A phenylalanine on a loop, flanked by helices bearing nonpolar and positively charged side chains, marks this site on a protein of the polyketide cyclase / dehydrase and lipid transport family.

Target sequence: MPSLHFHVNSSMSPSEVMGVLTNFSPSRVEEWPSIDAEHFQVHERGDTWAEITEGNEKSWERARYEWDPATNEVTVTTHDSKPFGSGGWNFHMTPTDEGTRIDVELERHPSSLKARMLSPIIPFAGPVFRKAFKEPLHTT

Starting minibinder: SEETEELKYRLKGADEGVKDMFKRFIDANRPEAEEKHEDPEAQEAAFEAAKNAIEAEFLDYLRSQ

Predicted structure:
Amino acid sequence: MPSLHFHVNSSMSPSEVMGVLTNFSPSRVEEWPSIDAEHFQVHERGDTWAEITEGNEKSWERARYEWDPATNEVTVTTHDSKPFGSGGWNFHMTPTDEGTRIDVELERHPSSLKARMLSPIIPFAGPVFRKAFKEPLHTT
Amino acid sequence: SEETEELKYRLKGADEGVKDMFKRFIDANRPEAEEKHEDPEAQEAAFEAAKNAIEAEFLDYLRSQ
């Protein structure tokens, strides 16, 4: 199973990071350059969970977010994605003197031939995701 | 490089989306190198090292299939 673990450091507090990760209002499209309006839909949500579709023409996922402010964790169960298939994310926020350390885990379970062919490059996706996180999460 | 050319050959006929994603993974290393180094020669060397490492790892994977 291809997987990736990395971290980023944000100048925001853990609660502010949680707020950005779990903001499913229309402003999410404005906060995340990787999300466009044509690929953003909130299917259902509760107080600490949401079912959404998000991304863009080249890369999107249908996923369930679950979060716990008490543990500073966000868990994303990816039901399907372009191009990598199912899997998940985990975000764990740890306070630091300068803000928050965010530990990120990504896992994919490729099911198509195209997804399997892409699976060997997933472990090298750190720079791609650090770039994607920089603006919305205010990382260094 | 010779590894870059061999990789292109082995990916000949592969889906354009696969090739595009591979390029995106490499290209993301340029802004990362620019953040870590102030000297332009050091930036270019860091980018080329990252590109070569990614290409070599992926080529090793393809050779093992």

All structures and outcomes here are computed predictions, untested in the laboratory. Each step mutates the current lead, the best binder so far. The binder has 65 residues, so higher numbers always belong to the target.

Problem: Is the E57I variant worth synthesizing if my goal is tighter binding?

Solution: Yes, likely worth it: predicted binding is far better. The binder's Glu57, on helix 3, rests against target Phe124, while isoleucine also reaches Pro120 and Ile121. This nonpolar patch probably suits a hydrocarbon better than a charge, although neighbouring contacts shift too. E57I is carried forward.

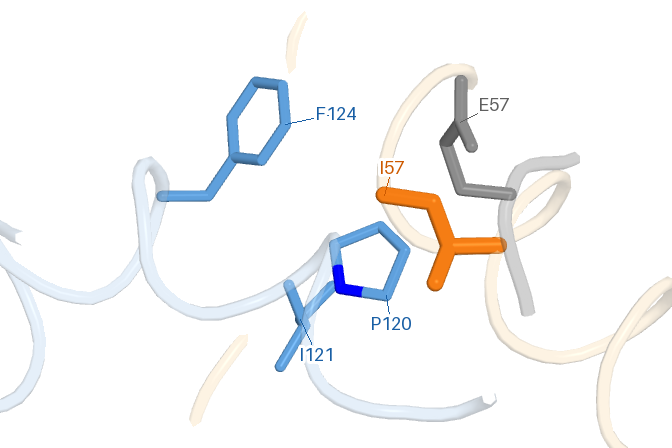
E57I by Pro120, Ile121 and Phe124, with the old binder laid onto the new pose (old side chain gray, new orange, target residues blue). These views use one predicted model apiece and draw its polar contacts as dashes; a bond that most other predictions lack is treated as absent in the text.

Problem: Hypothetically, would D15W make this binder worse or better at binding the target?

Solution: Far worse, by prediction. The binder's loop residue Asp15 forms a salt bridge with target Lys114; with tryptophan, the binder cannot be placed reliably. The bulky ring may fit poorly here, so the lost charge need not be the cause.

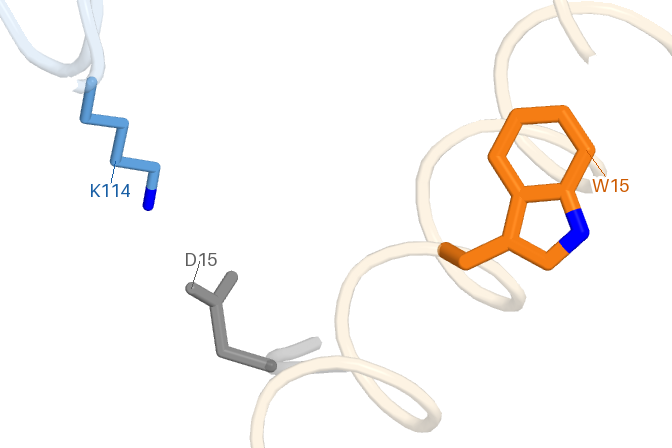
D15W near Lys114, overlaid on the earlier pose.

Problem: How does F25G alter the way the binder recognises the target?

Solution: Modelled recognition worsens. Phe25, on binder helix 2, nestles among target Ile121, Phe124, Ala125 and Val128, whereas glycine only grazes Val128. Removing the ring probably leaves a gap and may loosen the helix.

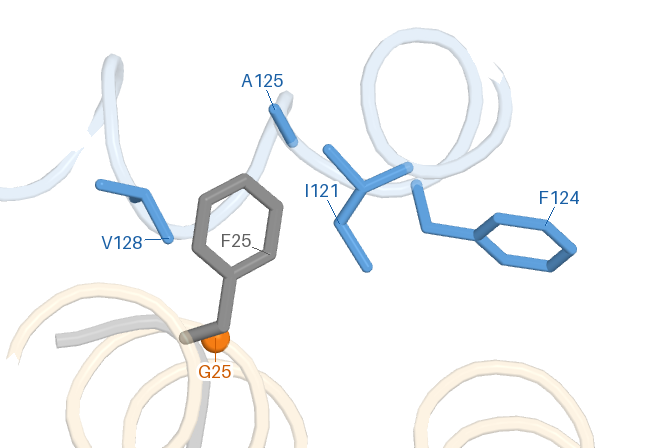
F25G with Ile121, Phe124, Ala125 and Val128.

Problem: In what direction, if any, would R24L with A28Y move binding?

Solution: Upward, in the prediction. The binder's Arg24 hardly reaches target Val128, but leucine settles against it. Tyr28 keeps alanine's contacts with Pro127 and Val128 and adds Lys131, while binder Asn29 gains a hydrogen bond to the Phe124 backbone. Better coverage of Val128 may help, though neither mutation is tested alone. Both join the current lead.

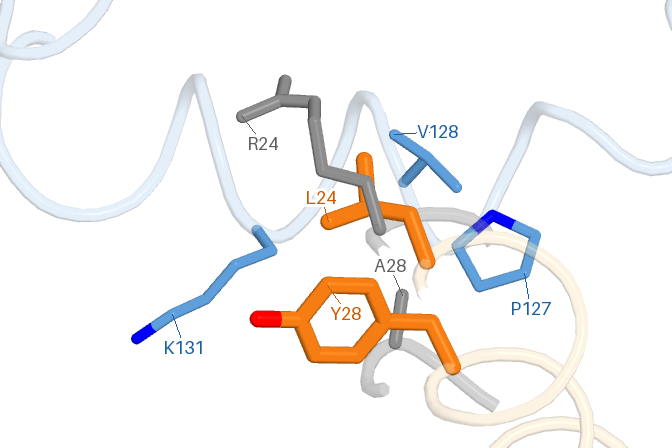
R24L and A28Y with Pro127, Val128 and Lys131.

Problem: Is a variant with D20L and F58H worth making for tighter binding?

Solution: No, it is expected to bind far worse, and it has no dependable pose. In the current lead, Asp20 pairs with the target's Lys58, and binder Phe58 lies against Leu118 and Ile121. Losing the charge pair, putting a polar ring on that greasy surface, or both could be responsible.

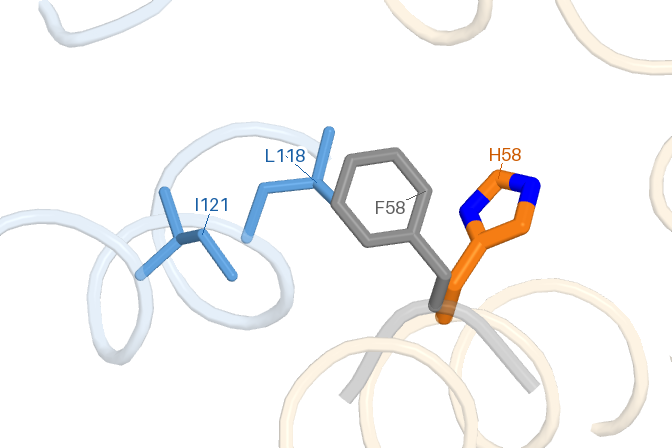
F58H near Leu118 and Ile121, overlaid on the earlier pose.

Problem: Would M21N with I54Y make binding worse or better?

Solution: Far worse, as modelled, with no convincing bound arrangement. The binder's Met21 lightly brushes Pro83, Phe84, Leu118 and Ile121, and its Ile54 meets Ile121 and Phe124. Asparagine may be too polar for these surroundings, or tyrosine too large.

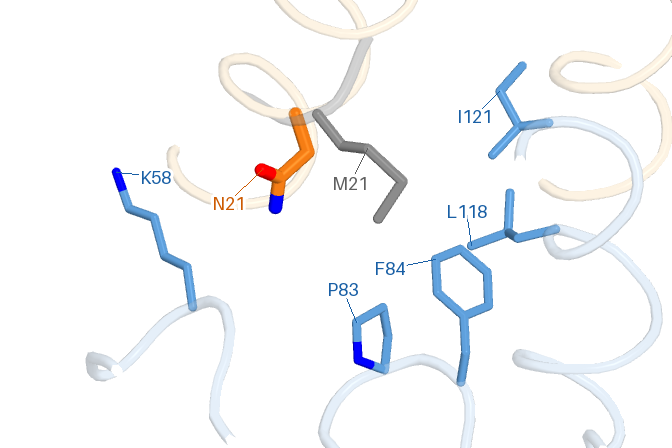
M21N near target Lys58, Pro83, Phe84, Leu118 and Ile121, overlaid on the earlier pose.

Problem: How do D15S and F58Q together alter recognition?

Solution: Predicted recognition worsens sharply, leaving the binder's placement uncertain. Serine lacks the charge that binder Asp15 offers Lys114, and glutamine replaces the ring covering Leu118 and Ile121. Two setbacks now suggest that binder position 58 prefers a nonpolar side chain, though each involves a second mutation.

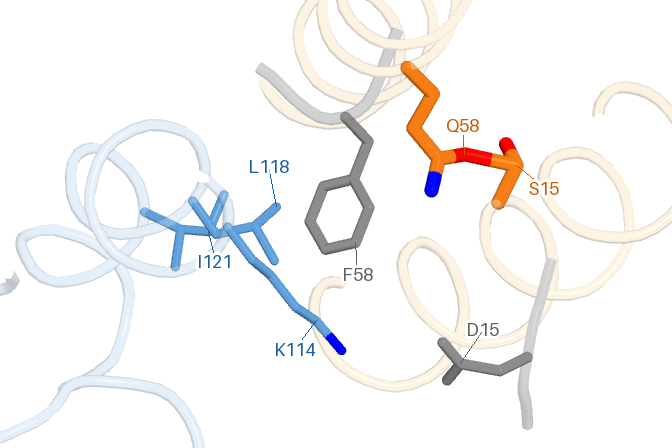
D15S and F58Q near Lys114, Leu118 and Ile121, overlaid on the earlier pose.

Problem: Which way, if any, would D15W with Y61W move binding?

Solution: Steeply downward, by prediction, and no trustworthy complex emerges. The binder's Tyr61 lies along Lys114, Met117 and Leu118, where tryptophan might be crowded. However, D15W is already very damaging alone, so this step says little about Y61W.

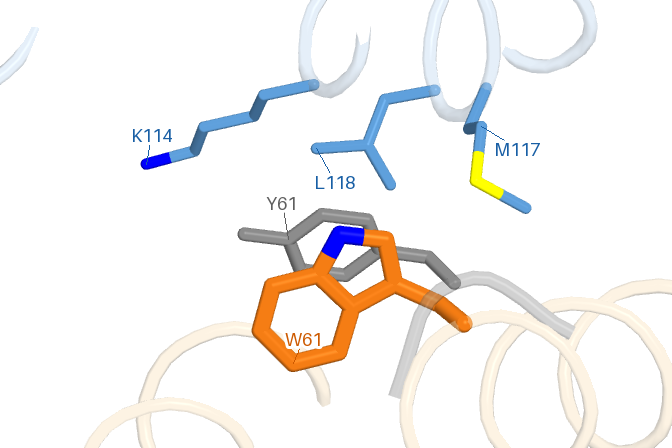
Y61W near Lys114, Met117 and Leu118, overlaid on the earlier pose.

Problem: Is Y28Q with P31E worth synthesizing for tighter binding?

Solution: Yes, likely so, as computed binding improves. The binder's Gln28 touches Pro127, Val128 and Lys131 just as tyrosine does, and neither residue at position 31 holds a lasting target contact. The contacts do not explain the gain, though replacing proline may steady helix 2. Both mutations are kept.

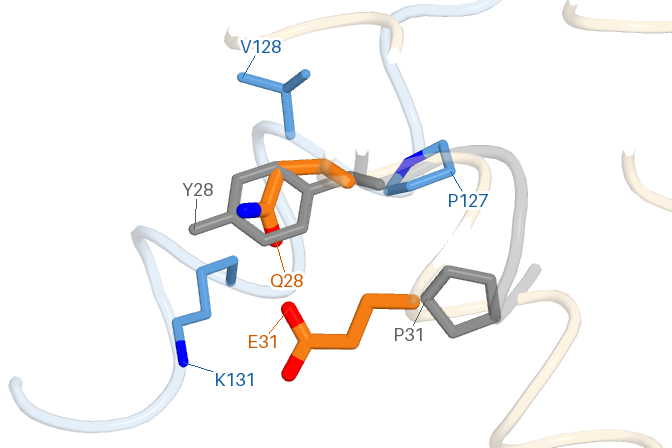
Y28Q and P31E with Pro127, Val128 and Lys131.

Problem: Hypothetically, would Y61F make binding worse or better?

Solution: Neither, as far as the prediction shows. Phenylalanine keeps tyrosine's contacts with Lys114, Met117 and Leu118, suggesting that the hydroxyl is dispensable. The bridge from binder Asp15 to Lys114 disappears without evident cost. The current lead retains Tyr61.

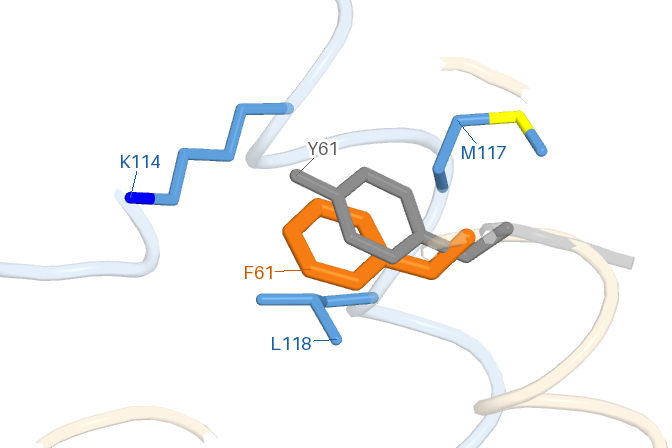
Y61F with Lys114, Met117 and Leu118.

Problem: How do F25I and D60N change recognition of the target?

Solution: Recognition is predicted to worsen. The binder's Ile25 keeps Ile121, Phe124 and Val128 but loses Ala125, while position 60 only skims Met117 before and after. A shorter, branched side chain may fill the ring's space poorly, although D60N could contribute.

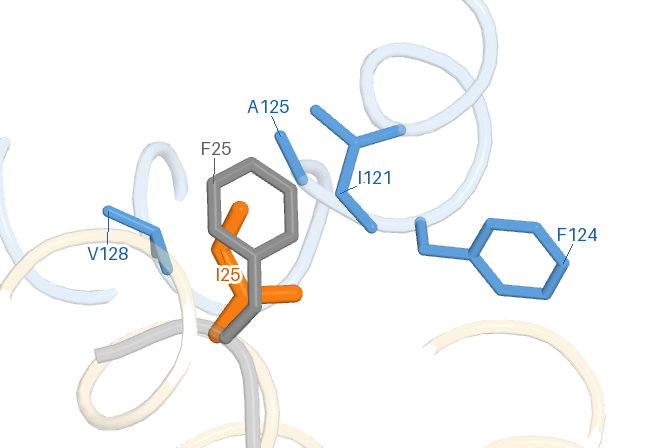
F25I with Ile121, Phe124, Ala125 and Val128.

Problem: In what direction, if any, would F25L with Y61A move binding?

Solution: Downward, as computed. The binder's Leu25 holds Ile121 and Ala125 but lets go of Phe124 and Val128, and its Ala61 keeps Met117 and Leu118 but loses Lys114. Shrinking both aromatic residues probably buries less surface, with each one's share unknown.

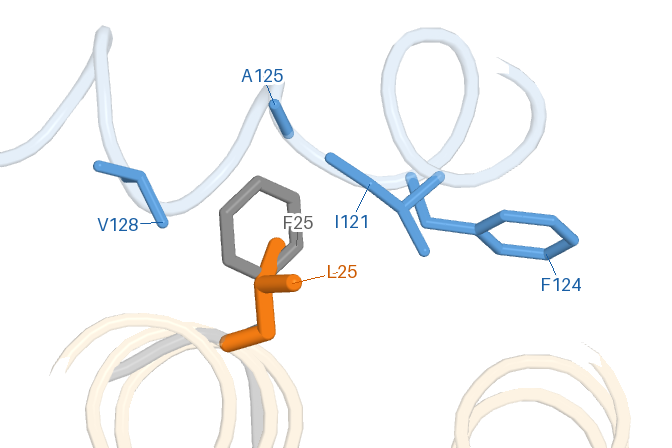
F25L with Ile121, Phe124, Ala125 and Val128.

Problem: Is L24V worth making if I want tighter binding?

Solution: Probably not; predicted binding looks unchanged. Valine leans on target Val128 as leucine does, so either nonpolar side chain seems adequate. Binder Glu31 gains a salt bridge to Lys131 without clear benefit, and Leu24 stays.

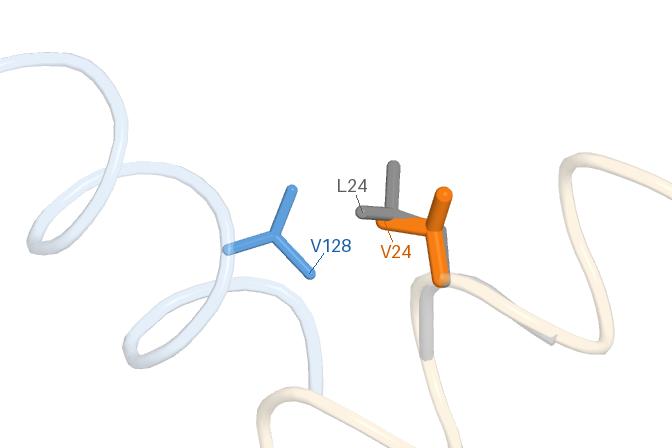
L24V with Val128.

Problem: Would F25E with D60V leave the binder worse or better at binding?

Solution: Far worse, by prediction, with no credible docked position. The binder's Asp60 scarcely meets Met117, whereas its Phe25 sits amid nonpolar target residues. Burying glutamate's charge there is the likelier cause, though the pair cannot prove it.

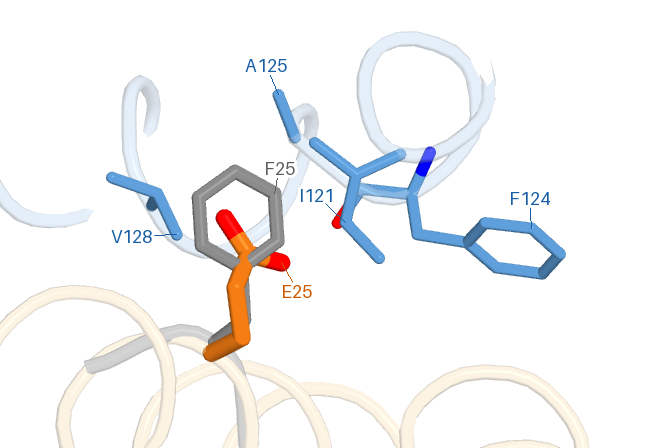
F25E near Ile121, Phe124, Ala125 and Val128, overlaid on the earlier pose.

Problem: How does Q28E alter recognition?

Solution: Modelled recognition is essentially unchanged. Glutamate preserves glutamine's contacts with Pro127, Val128 and Lys131, and both it and binder Glu31 form salt bridges to Lys131. The cost of drawing charges away from water may offset their attraction. The current lead keeps Gln28.

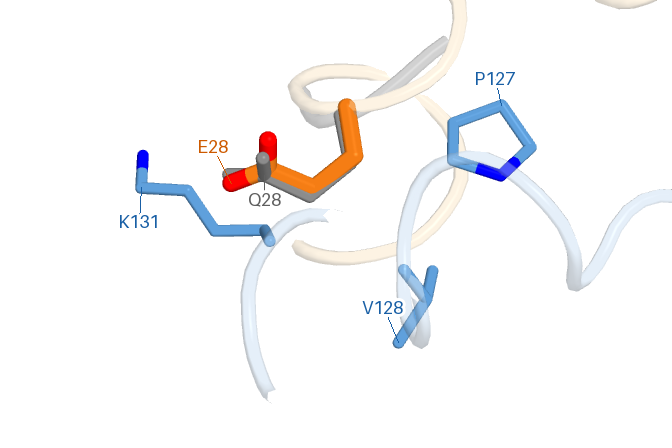
Q28E with Pro127, Val128 and Lys131.

Problem: Which way, if any, would F25M move binding?

Solution: It is expected to stay put. Methionine retains Ile121, Phe124 and Ala125, though not Val128. Its long, flexible, nonpolar chain apparently substitutes for much of the ring, but the binder's Phe25 remains in the current lead.

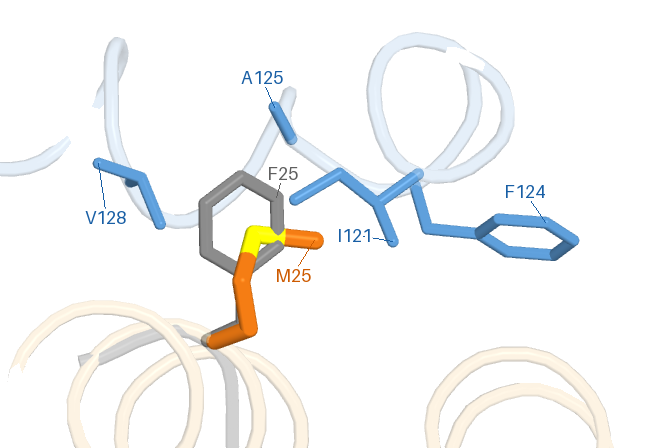
F25M with Ile121, Phe124, Ala125 and Val128.

Problem: Does E32D merit synthesis if tighter binding is the goal?

Solution: Probably not; computed binding is about the same. The shorter aspartate still touches Pro127 but loses glutamate's salt bridge to Arg130, which suggests that this bridge contributes little. The binder keeps Glu32.

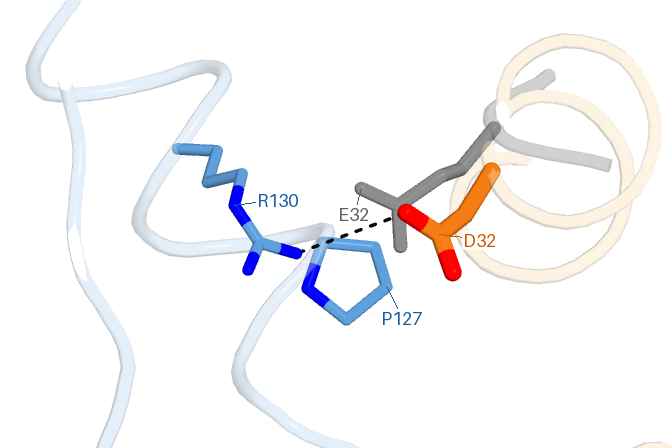
E32D with Pro127 and Arg130.

Problem: Hypothetically, would G17D with A53P make binding worse or better?

Solution: Better, in the prediction. The binder's Gly17 has no stable target contact, while Asp17 takes over the Lys114 salt bridge from Asp15. Its Pro53 rests on Phe124 as alanine does. Elsewhere, binder Met21 gains contact with Leu118 and Glu31 pairs with Lys131. A better placed charge or a subtle reshaping of helix 3 could be responsible. Both mutations are carried forward.

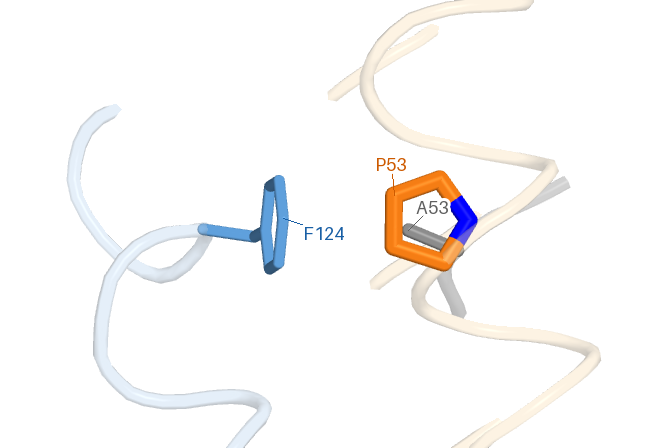
A53P with Phe124.

Problem: How do A49F and S64E alter recognition?

Solution: Predicted recognition stays about level. Binder position 49 remains at the fringe of Phe124 despite the larger ring, and Glu64 meets Met117 as serine does. Neither finds a new partner, and neither is kept.

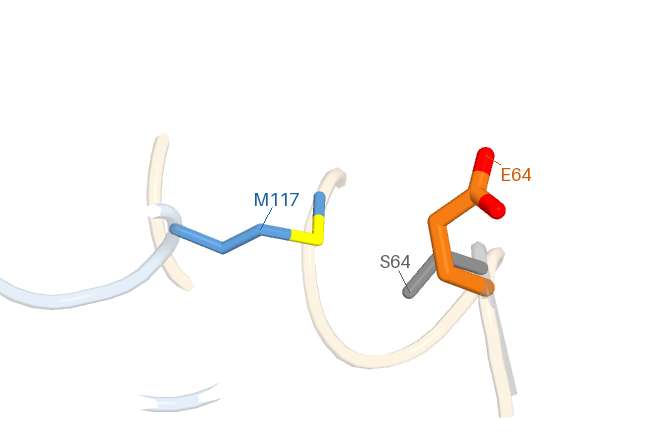
S64E with Met117.

The best design overall carries G17D, R24L, A28Q, P31E, A53P and E57I. Its interface is confidently modelled, and it is predicted to bind far better than the start.

Final sequence: SEETEELKYRLKGADEDVKDMFKLFIDQNREEAEEKHEDPEAQEAAFEAAKNPIEAIFLDYLRSQ

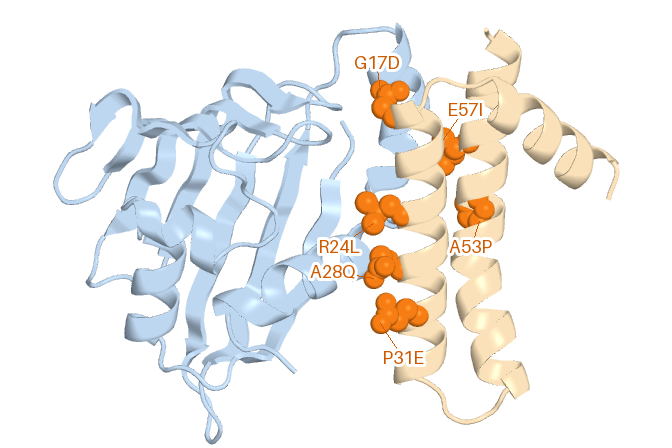
The final complex, with the target pale blue, the binder pale orange and side chains that differ from the start as orange spheres.

For this target, the predictions favor nonpolar coverage from Met117 to Val128. The clearest evidence is for binder Ile57 against Pro120 and Ile121, and for phenylalanine or methionine at position 25 against Ile121, Phe124 and Ala125. The binder's Met21, Ile54 and Phe58 also appear worth keeping, though they are tested only in pairs. Leucine or valine serves at 24, and tyrosine or phenylalanine at 61.

Around this core, the favored design has Gln28 and Pro53, with acidic residues at 17, 20, 31 and 32 facing the target's lysines and arginine, although individual salt bridges often matter little. The predictions argue against tryptophan at 15 and glycine at 25 and, less directly, against polar or charged replacements at 21, 25 and 58.